Mutating a minibinder against an AraC/XylS-type HTH protein

The site is rich in lysine and arginine, with nonpolar side chains and exposed backbone in between, so a binder has to accommodate positive charge, oily surface and hydrogen-bonding groups at once. It belongs to an HTH araC/xylS-type domain-containing protein from the Bacteroidota/Chlorobiota group. All structures and binding effects here are computed, not measured.

Target sequence: MEEIGNALKVLKPKIREVRTVQEWSTEMGCNDPKYFARLFRRHFGITCKDALIKVRVEKLFDCIQKNPNQKNYCDAQEVGLPDEVALNKYLRTHVGKNPTDFKMAVRTGEITKQTIWKNRIVKKGRNIY

Starting 71-residue minibinder: ENEEEKEYKRLYRFIEEVLKELRKRKGLKKIEFTEEQYEEVIDYVDVNSEYIDATYEETKEVYIEVVESLQ

Here is the predicted structure of the unmutated complex.
């Protein structure tokens, strides 16, 4: 098994392909996803699910900065989502913004990599973390 | 206490809300979890929840199902 401290370094270049905690555990060389999830949470202080969301949103941030006029469909593909409908749902569910508002927030500096990693992921209705 | 510890404690509080709701729905008496049972529920949901479309309400229902299965 890869050292738990390297979990994000393993995930980030593969965020388009890795969609589940089970898949992430496999990439870490761990055949026990619950054991991986416990180690991750104890080491990083957030769940694997939250980390997957943060890494995907961070990737989207990077894509928007590189190609600010890119269509939503292309942005979705870059972060492993099938289309712009999925991207919209993802951002509304986890960030509380539609793609237009998210891109504006990135442009104005409201959202940065630091805020992505320091802020709680917003769930519809109520934060659970 | 740092921010990570505060967030960890909030997961436990969320499970307490789930236990309260389950008791209300089923008329069950008090349910007391050990620290290991809290950890097991958190890790199980982390591994098994849908990450793309999970809303707060969907997440809560998954926890209710998991907690109920432990009874």
């Amino acid at each position: 098994m890869e050292e738990i401290g390297n979990a994000l370094k393993v995930l980030k270049p593969k965020i388009r392909e890795v969609r589940t905690v089970q898949e992430w555990s496999t990439e870490m060389g761990c055949n026990d996803p619950k054991y991986f999830a416990r180690l991750f949470r104890r080491h990083f202080g957030i769940t694997c699910k939250d980390a997957l969301i943060k890494v995907r949103v961070e990737k989207l941030f990077d894509c928007i900065q590189k190609n600010p006029n890119q269509k939503n469909y292309c942005d979705a593909q870059e972060v492993g989502l099938p289309d712009e409908v999925a991207l919209n749902k993802y951002l509304r569910t986890h960030v509380g913004k539609n793609p237009t508002d998210f891109k504006m927030a990135v442009r104005t500096g409201e959202i940065t990599k630091q805020t992505i990693w320091k802020n709680r992921i917003v769930k519809k209705g109520r934060n659970i973390y | 206490e740092n921010e990570e510890e505060k967030e960890y404690k909030r997961l436990y509080r969320f499970i307490e809300e789930v236990l309260k709701e389950l008791r209300k729905r089923k008329g069950l008496k008090k349910i007391e979890f050990t620290e290991e049972q809290y950890e097991e529920v958190i890790d199980y949901v982390d591994v098994n929840s849908e990450y793309i479309d999970a809303t707060y309400e969907e997440t809560k229902e998954v926890y209710i199902e998991v907690v109920e299965s432990l009874q």

The binder has three helices, with a loop between helices 2 and 3 that also meets the target. Each mutant is built on and compared with the reference, the best design so far. Residues belong to the binder unless labeled as the target's.

Mutant 1. F14W, E17K and Y56S. In helix 1, F14 rests on target I128 and E17 pairs with target R126; Y56 in helix 3 touches both. The predicted effect is unfavorable for binding. W14 reaches target I128 and Y129, but K17 and S56 make no steady contact, and the binder shifts. Losing both a salt bridge and an aromatic contact probably outweighs anything tryptophan adds.

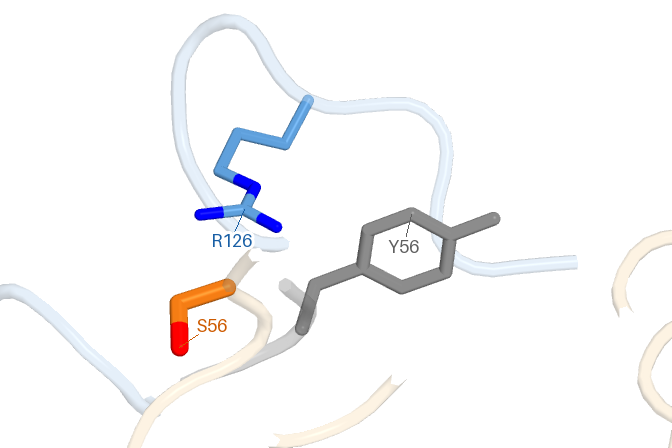
Y56S near target R126, with the old binder laid onto the new pose; the old side chain is gray, the new one orange and the target blue. In every panel, a dashed line is a polar contact in that particular model; only those that persist from model to model count as bonds in the text.

Mutant 2. E17Q, E36Q, E39M and Y51N. E17 forms a salt bridge with target R126, as helix 2 residues E36 and E39 do with target R38 and R41. Loop residue Y51 lies against target T20. Following these mutations, the modelled complex is far less stable. No reliable binding geometry emerges, plausibly because three acids facing a basic surface are neutralized together.

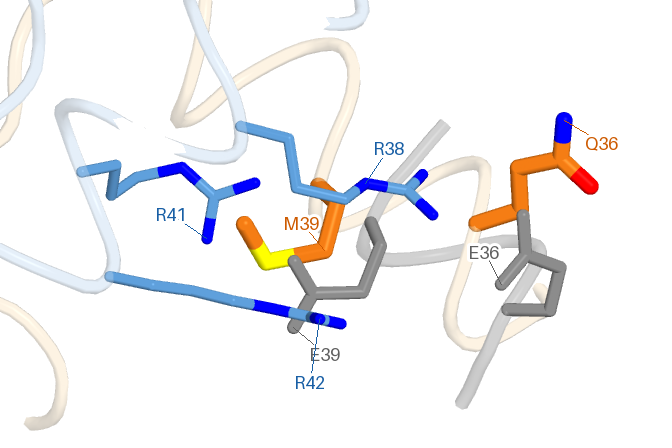
E39M and E36Q laid onto the earlier pose, near target R38, R41 and R42.

Mutant 3. E4Y, Y44T, V47A and Y51V. E4 in helix 1 touches target G45. In helix 2, Y44 grazes target K34 and V47 sits against target Q22, P33 and K34, while Y51 meets target T20. Introducing these mutations increases predicted affinity, and this becomes the reference. Y4 covers target F44 and G45 and hydrogen-bonds to the backbone of the former. T44 hydrogen-bonds to target K34, A47 stays on target P33 and K34, and V51 skims target K49. The new hydrogen bonds may help, though no mutation is isolated.

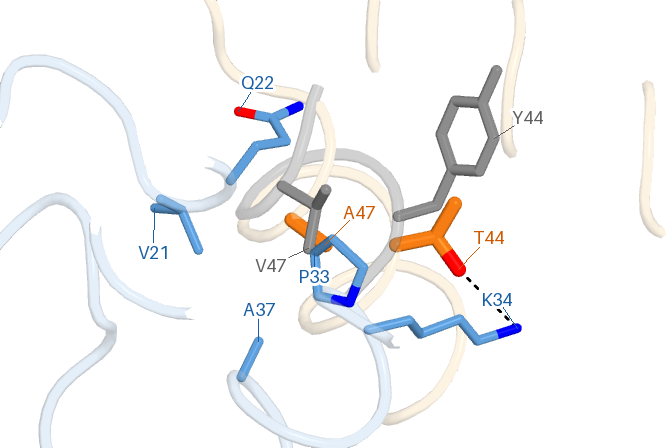
V47A and Y44T beside target Q22, P33 and K34.

Mutant 4. D43Q and A47F, both in helix 2. D43 pairs with target R38 and R41, and A47 nestles against target P33 and K34. Computed affinity falls far below that of the reference. The binder finds no dependable placement. Glutamine gives up the charge that suits the arginines, and a phenyl ring may be too large for position 47.

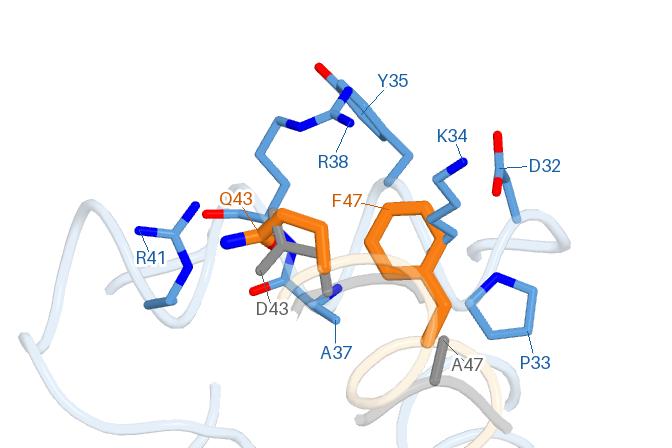
A47F and D43Q laid onto the earlier pose, near target P33, K34, R38 and R41.

Mutant 5. V45I, D46Y, I52M and D53Q. In helix 2, V45 brushes target Y129 and D46 hydrogen-bonds to the backbone of target C48 and K49. In the loop, I52 contacts target Y90 and H94, and D53 pairs with target K89. For this mutant, predicted binding strength shrinks sharply. No clear complex forms in the model. D46Y is a reasonable suspect, since tyrosine cannot readily replace a compact carboxylate accepting backbone hydrogen bonds.

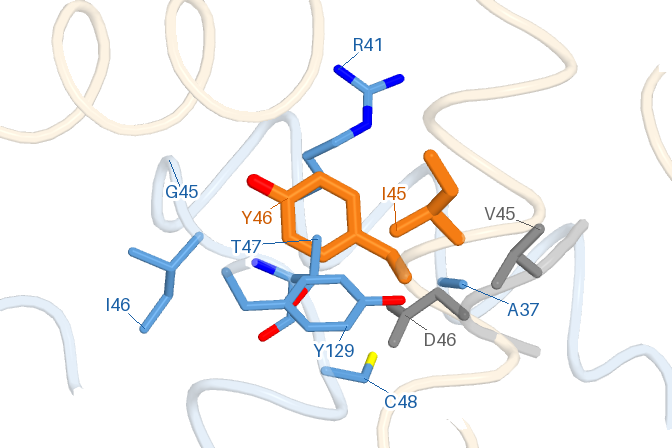
D46Y and V45I laid onto the earlier pose, near target T47, C48 and Y129.

Mutant 6. N48K and E50K, both in the loop. N48 lightly touches target Q22, and E50 grazes target T20 and Q22. Binding after these mutations is expected to be much reduced, and the binder's position is unresolved. Little direct contact is at stake, so repulsion between the added lysines and the basic target is a likely cause.

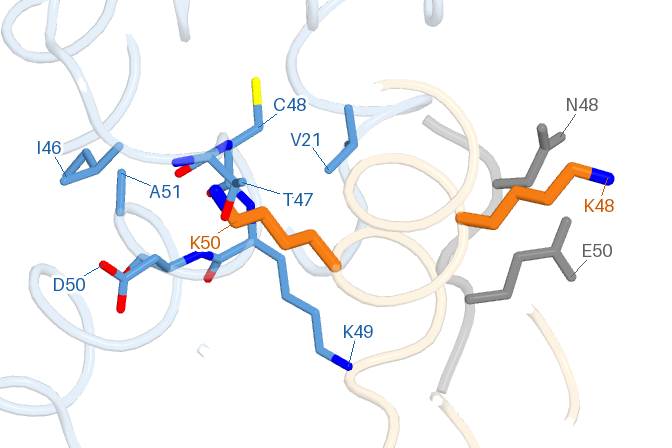
E50K and N48K laid onto the earlier pose, near target V21, K49 and D50.

Mutant 7. E7N, N48S and E50T. E7 in helix 1 pairs with target R120 but also sits near the like-charged target D50; N48 and E50 make only glancing contacts. The computed effect is favorable for binding, making this the reference. N7 hydrogen-bonds to the backbone of target G45, and the S48 backbone bonds to target K49, which T50 brushes. Elsewhere, T59 gains a hydrogen bond to target Y129. Relieved repulsion and new hydrogen bonds may together repay the lost salt bridge.

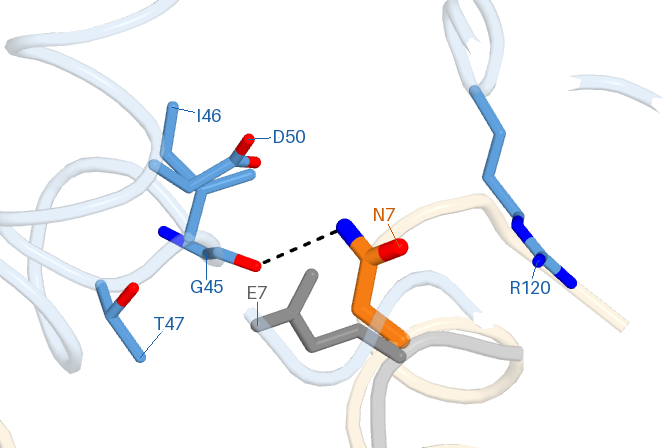
E7N with target G45, D50 and R120.

Mutant 8. N7E, S48N, T50K and V62A. N7 bonds to target G45, S48 and T50 meet target K49, and V62 in helix 3 has no steady target partner. Following these mutations, the modelled complex is less stable. E7 regains target R120 along with its proximity to target D50, while N48, K50 and A62 hold no lasting contact. This partial reversal supports a role for the N7 and S48 hydrogen bonds without separating them.

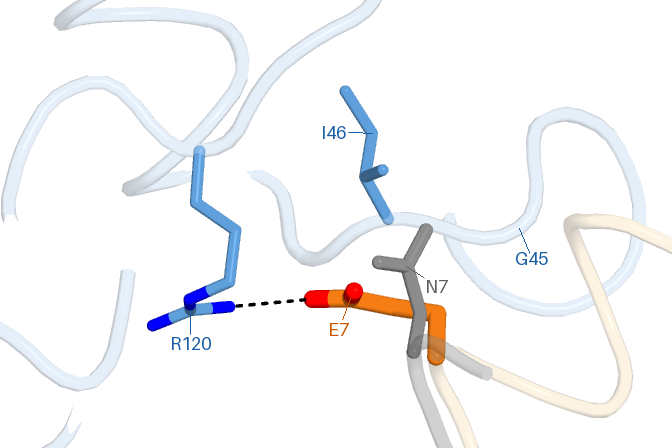
N7E with target G45, I46 and R120.

Mutant 9. Y8R and T59I. Y8 in helix 1 leans on and hydrogen-bonds to target R41. T59 in helix 3 touches target I128 and Y129, bonding to the latter. Introducing the pair raises predicted affinity, and both mutations pass into the reference. R8 has no steady contact, while I59 lies against target I128 and Y129. Y63 gains a bond to the backbone of target I128, and E36 pairs with target R38. Isoleucine probably suits this nonpolar patch, although Y8R may contribute indirectly.

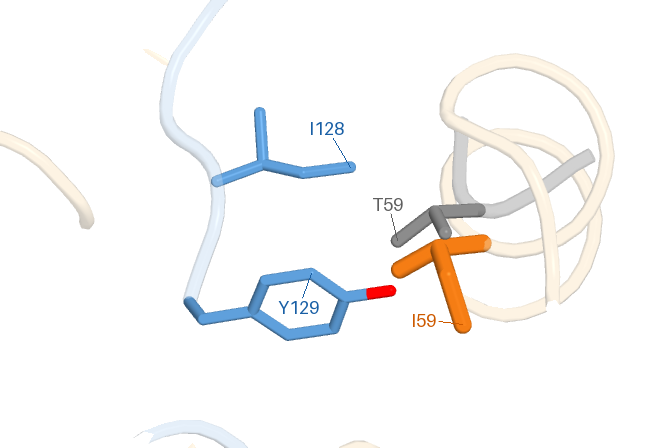
T59I beside target I128 and Y129.

Mutant 10. L11D, T44D, A54D and I59L. L11 in helix 1 shares target I128 and Y129 with I59; T44 and loop residue A54 just reach target K34 and T93, respectively. Computed affinity drops steeply relative to the reference. The binder shifts, with D11 pairing with target K123 and R126, and D44 with target K34. D54 and L59 lack steady contacts, and R10 loses its bonds to the backbone of target N127 and Y129. New salt bridges apparently do not make up for the lost packing and hydrogen bonds.

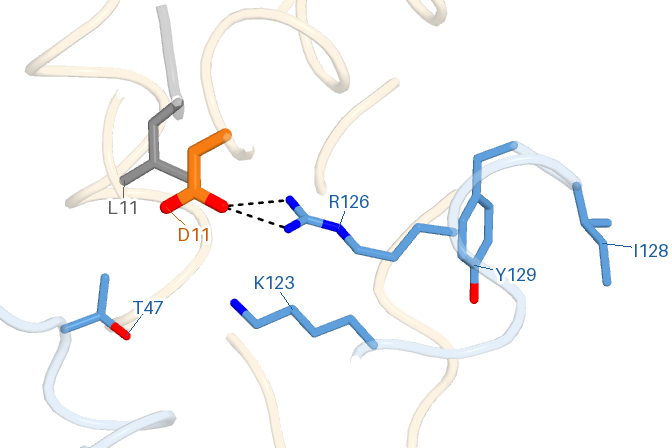
L11D among target K123, R126, I128 and Y129.

Mutant 11. E3N, N7Y and R8E, all in helix 1. E3 skims target G45, I46 and N119, N7 hydrogen-bonds to target G45 and N119, and R8 has no steady partner. For this mutant, the expected strength of binding shrinks. N3 grazes target N119, Y7 bonds to target T47, and E8 pairs with target R41. However, R10 again releases target N127 and Y129, which may cost more than the local gains return.

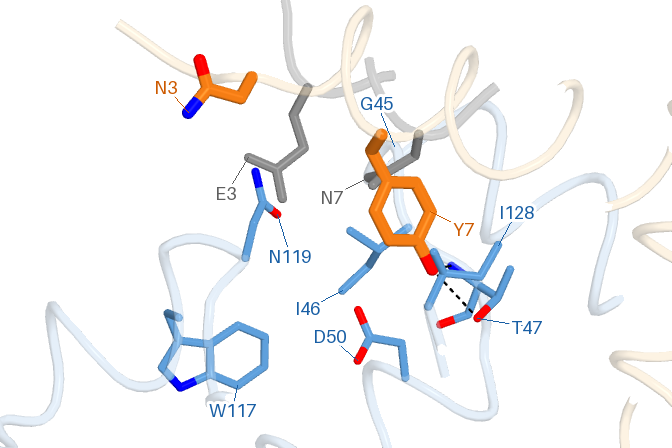
N7Y and E3N near target G45, T47, D50 and N119.

Mutant 12. F14V and A47Y. F14 lies on target I128, and A47 on target P33 and K34. Predicted binding after these mutations is greatly reduced, with no trustworthy arrangement of the two chains. Like phenylalanine in mutant 4, tyrosine may overcrowd position 47, while valine may be too short to reach target I128.

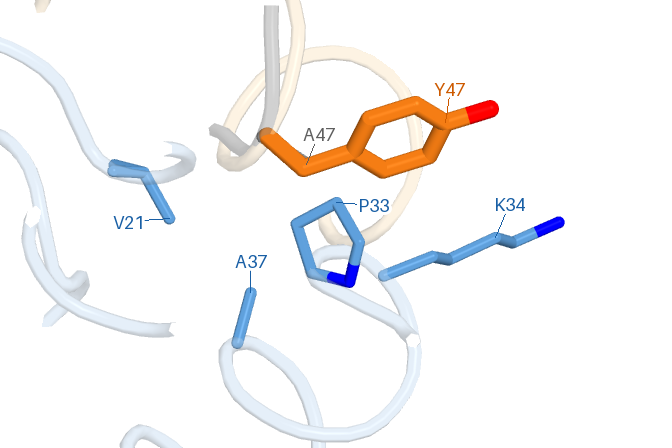
A47Y with target V21, P33, K34 and A37.

Mutant 13. F14I, E39Y and D46I. F14 touches target I128, E39 pairs with target R41, and D46 holds the backbone of target C48 and K49. The modelled effect is strongly unfavorable for binding, and new contacts cannot be assigned. Tyrosine cannot keep the salt bridge, nor can an isoleucine side chain accept hydrogen bonds, so losing these two acids is a plausible cause.

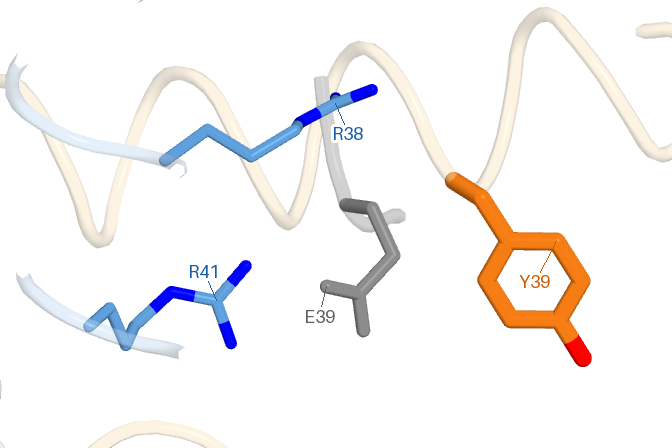
E39Y laid onto the earlier pose, near target R38 and R41.

Mutant 14. Y4F and A54L. Y4 now lies across target R41, R42 and G45, and A54 brushes target T93. Following these mutations, the complex is predicted to be much less stable. The binder moves, neither new side chain makes steady contact, and N7 and R10 lose backbone bonds to target G45 and N127, respectively. The contacts do not explain whether the missing hydroxyl or the bulkier loop residue drives the shift.

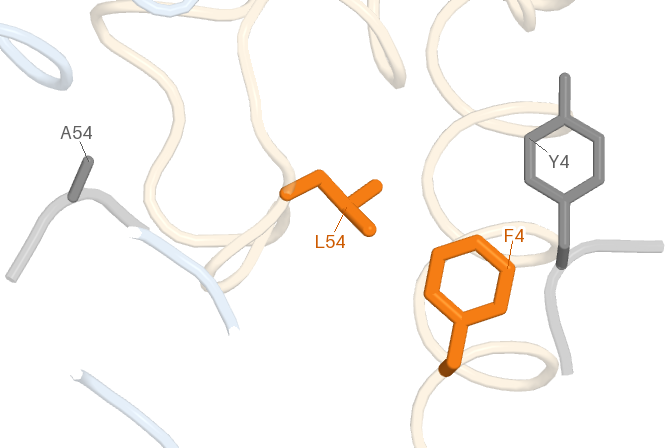
Y4F and A54L, with the old binder laid onto the new pose.

Mutant 15. L11E, E36W and I42D. L11 rests on target I128 and Y129, E36 pairs with target R38, and I42 lies along target R41. Introducing these mutations greatly decreases computed affinity and leaves the binding mode undefined. Two nonpolar contact residues become acids, which are costly to bury, and a salt-bridging acid is removed. As in mutant 10, the placement of negative charge seems to matter more than its amount.

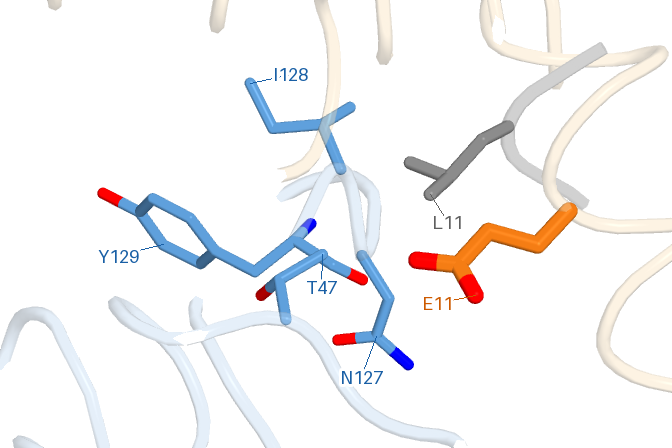
L11E laid onto the earlier pose, near target N127, I128 and Y129.

Mutant 16. E39D and V66A. E39 forms a salt bridge with target R41, while V66 in helix 3 has no steady target contact. Predicted affinity increases relative to the reference, which this mutant replaces. D39 keeps the bridge and A66 remains out of contact. T44 regains its hydrogen bond to target K34, but E36 and D43 lose their salt bridges to target R38. The shorter acid may seat helix 2 differently, though the contacts do not clearly account for the gain.

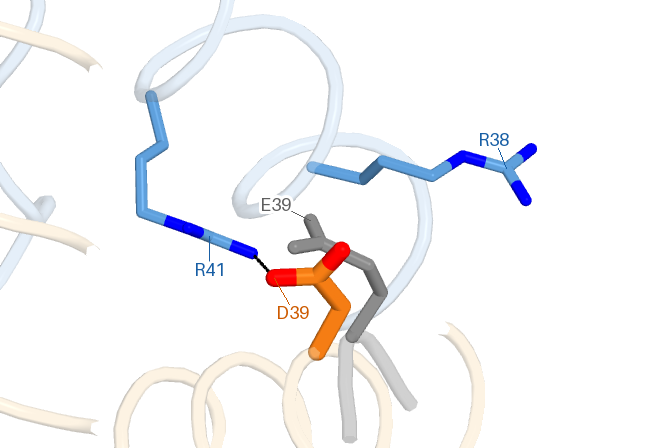
E39D beside target R38 and R41.

Mutant 17. R10E, T44I, E58I and Y63S. R10 in helix 1 bonds to the backbone of target N127 and Y129, and T44 bonds to target K34. In helix 3, Y63 rests on target I128 and bonds to its backbone, while E58 has no steady partner. Modelled binding after these mutations is severely reduced. The binder shifts, and of the new residues only I44 keeps steady contact, with target K34. Losing the hydrogen bonds to the target's C-terminal tail probably contributes.

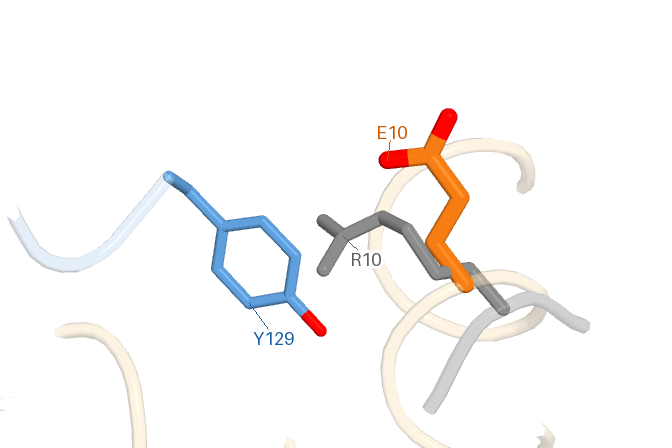
R10E near target Y129, with the old binder laid onto the new pose.

The best design is mutant 16, predicted to bind far better than the start. It carries E4Y, E7N, Y8R, E39D, Y44T, V47A, N48S, E50T, Y51V, T59I and V66A.

Final sequence: ENEYEKNRKRLYRFIEEVLKELRKRKGLKKIEFTEEQYDEVIDTVDASSTVIDATYEEIKEVYIEAVESLQ

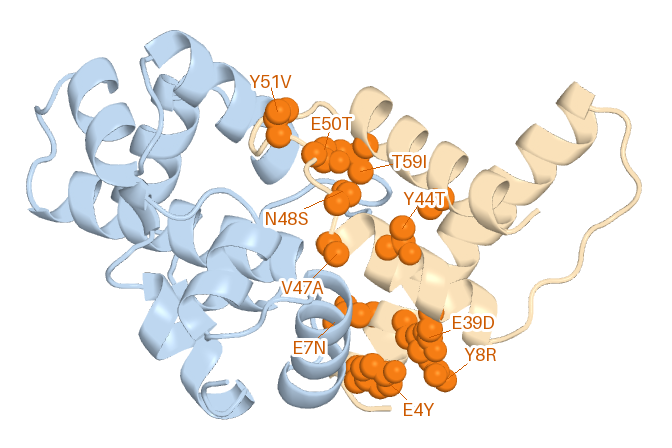
The final complex, with the target pale blue, the binder pale orange and side chains that differ from the start as orange spheres.

Because mutations come in groups, preferences at single positions are inferences. Along helix 2, the predictions favor well-placed acids: D39 and D43 for target R41, E40 for target K34, and D46 for the backbone of target C48 and K49. Among these they favor nonpolar I42, a small hydroxyl side chain at T44 and a small residue at A47. Around target I128 and Y129 they favor the nonpolar or aromatic L11, F14, Y56 and I59, with R10 and Y63 hydrogen-bonding to the tail's backbone. Aromatic Y4 and neutral, polar N7 cover the area around target G45. In the loop, S48 bonds through its backbone to target K49, nonpolar I52 lies against target L81 and Y90, and acidic D53 pairs with target K89. The predictions disfavor designs with aromatic rings at position 47, acids at position 11, lysines at positions 48 and 50, or uncharged replacements for the acids at positions 39, 43 and 46.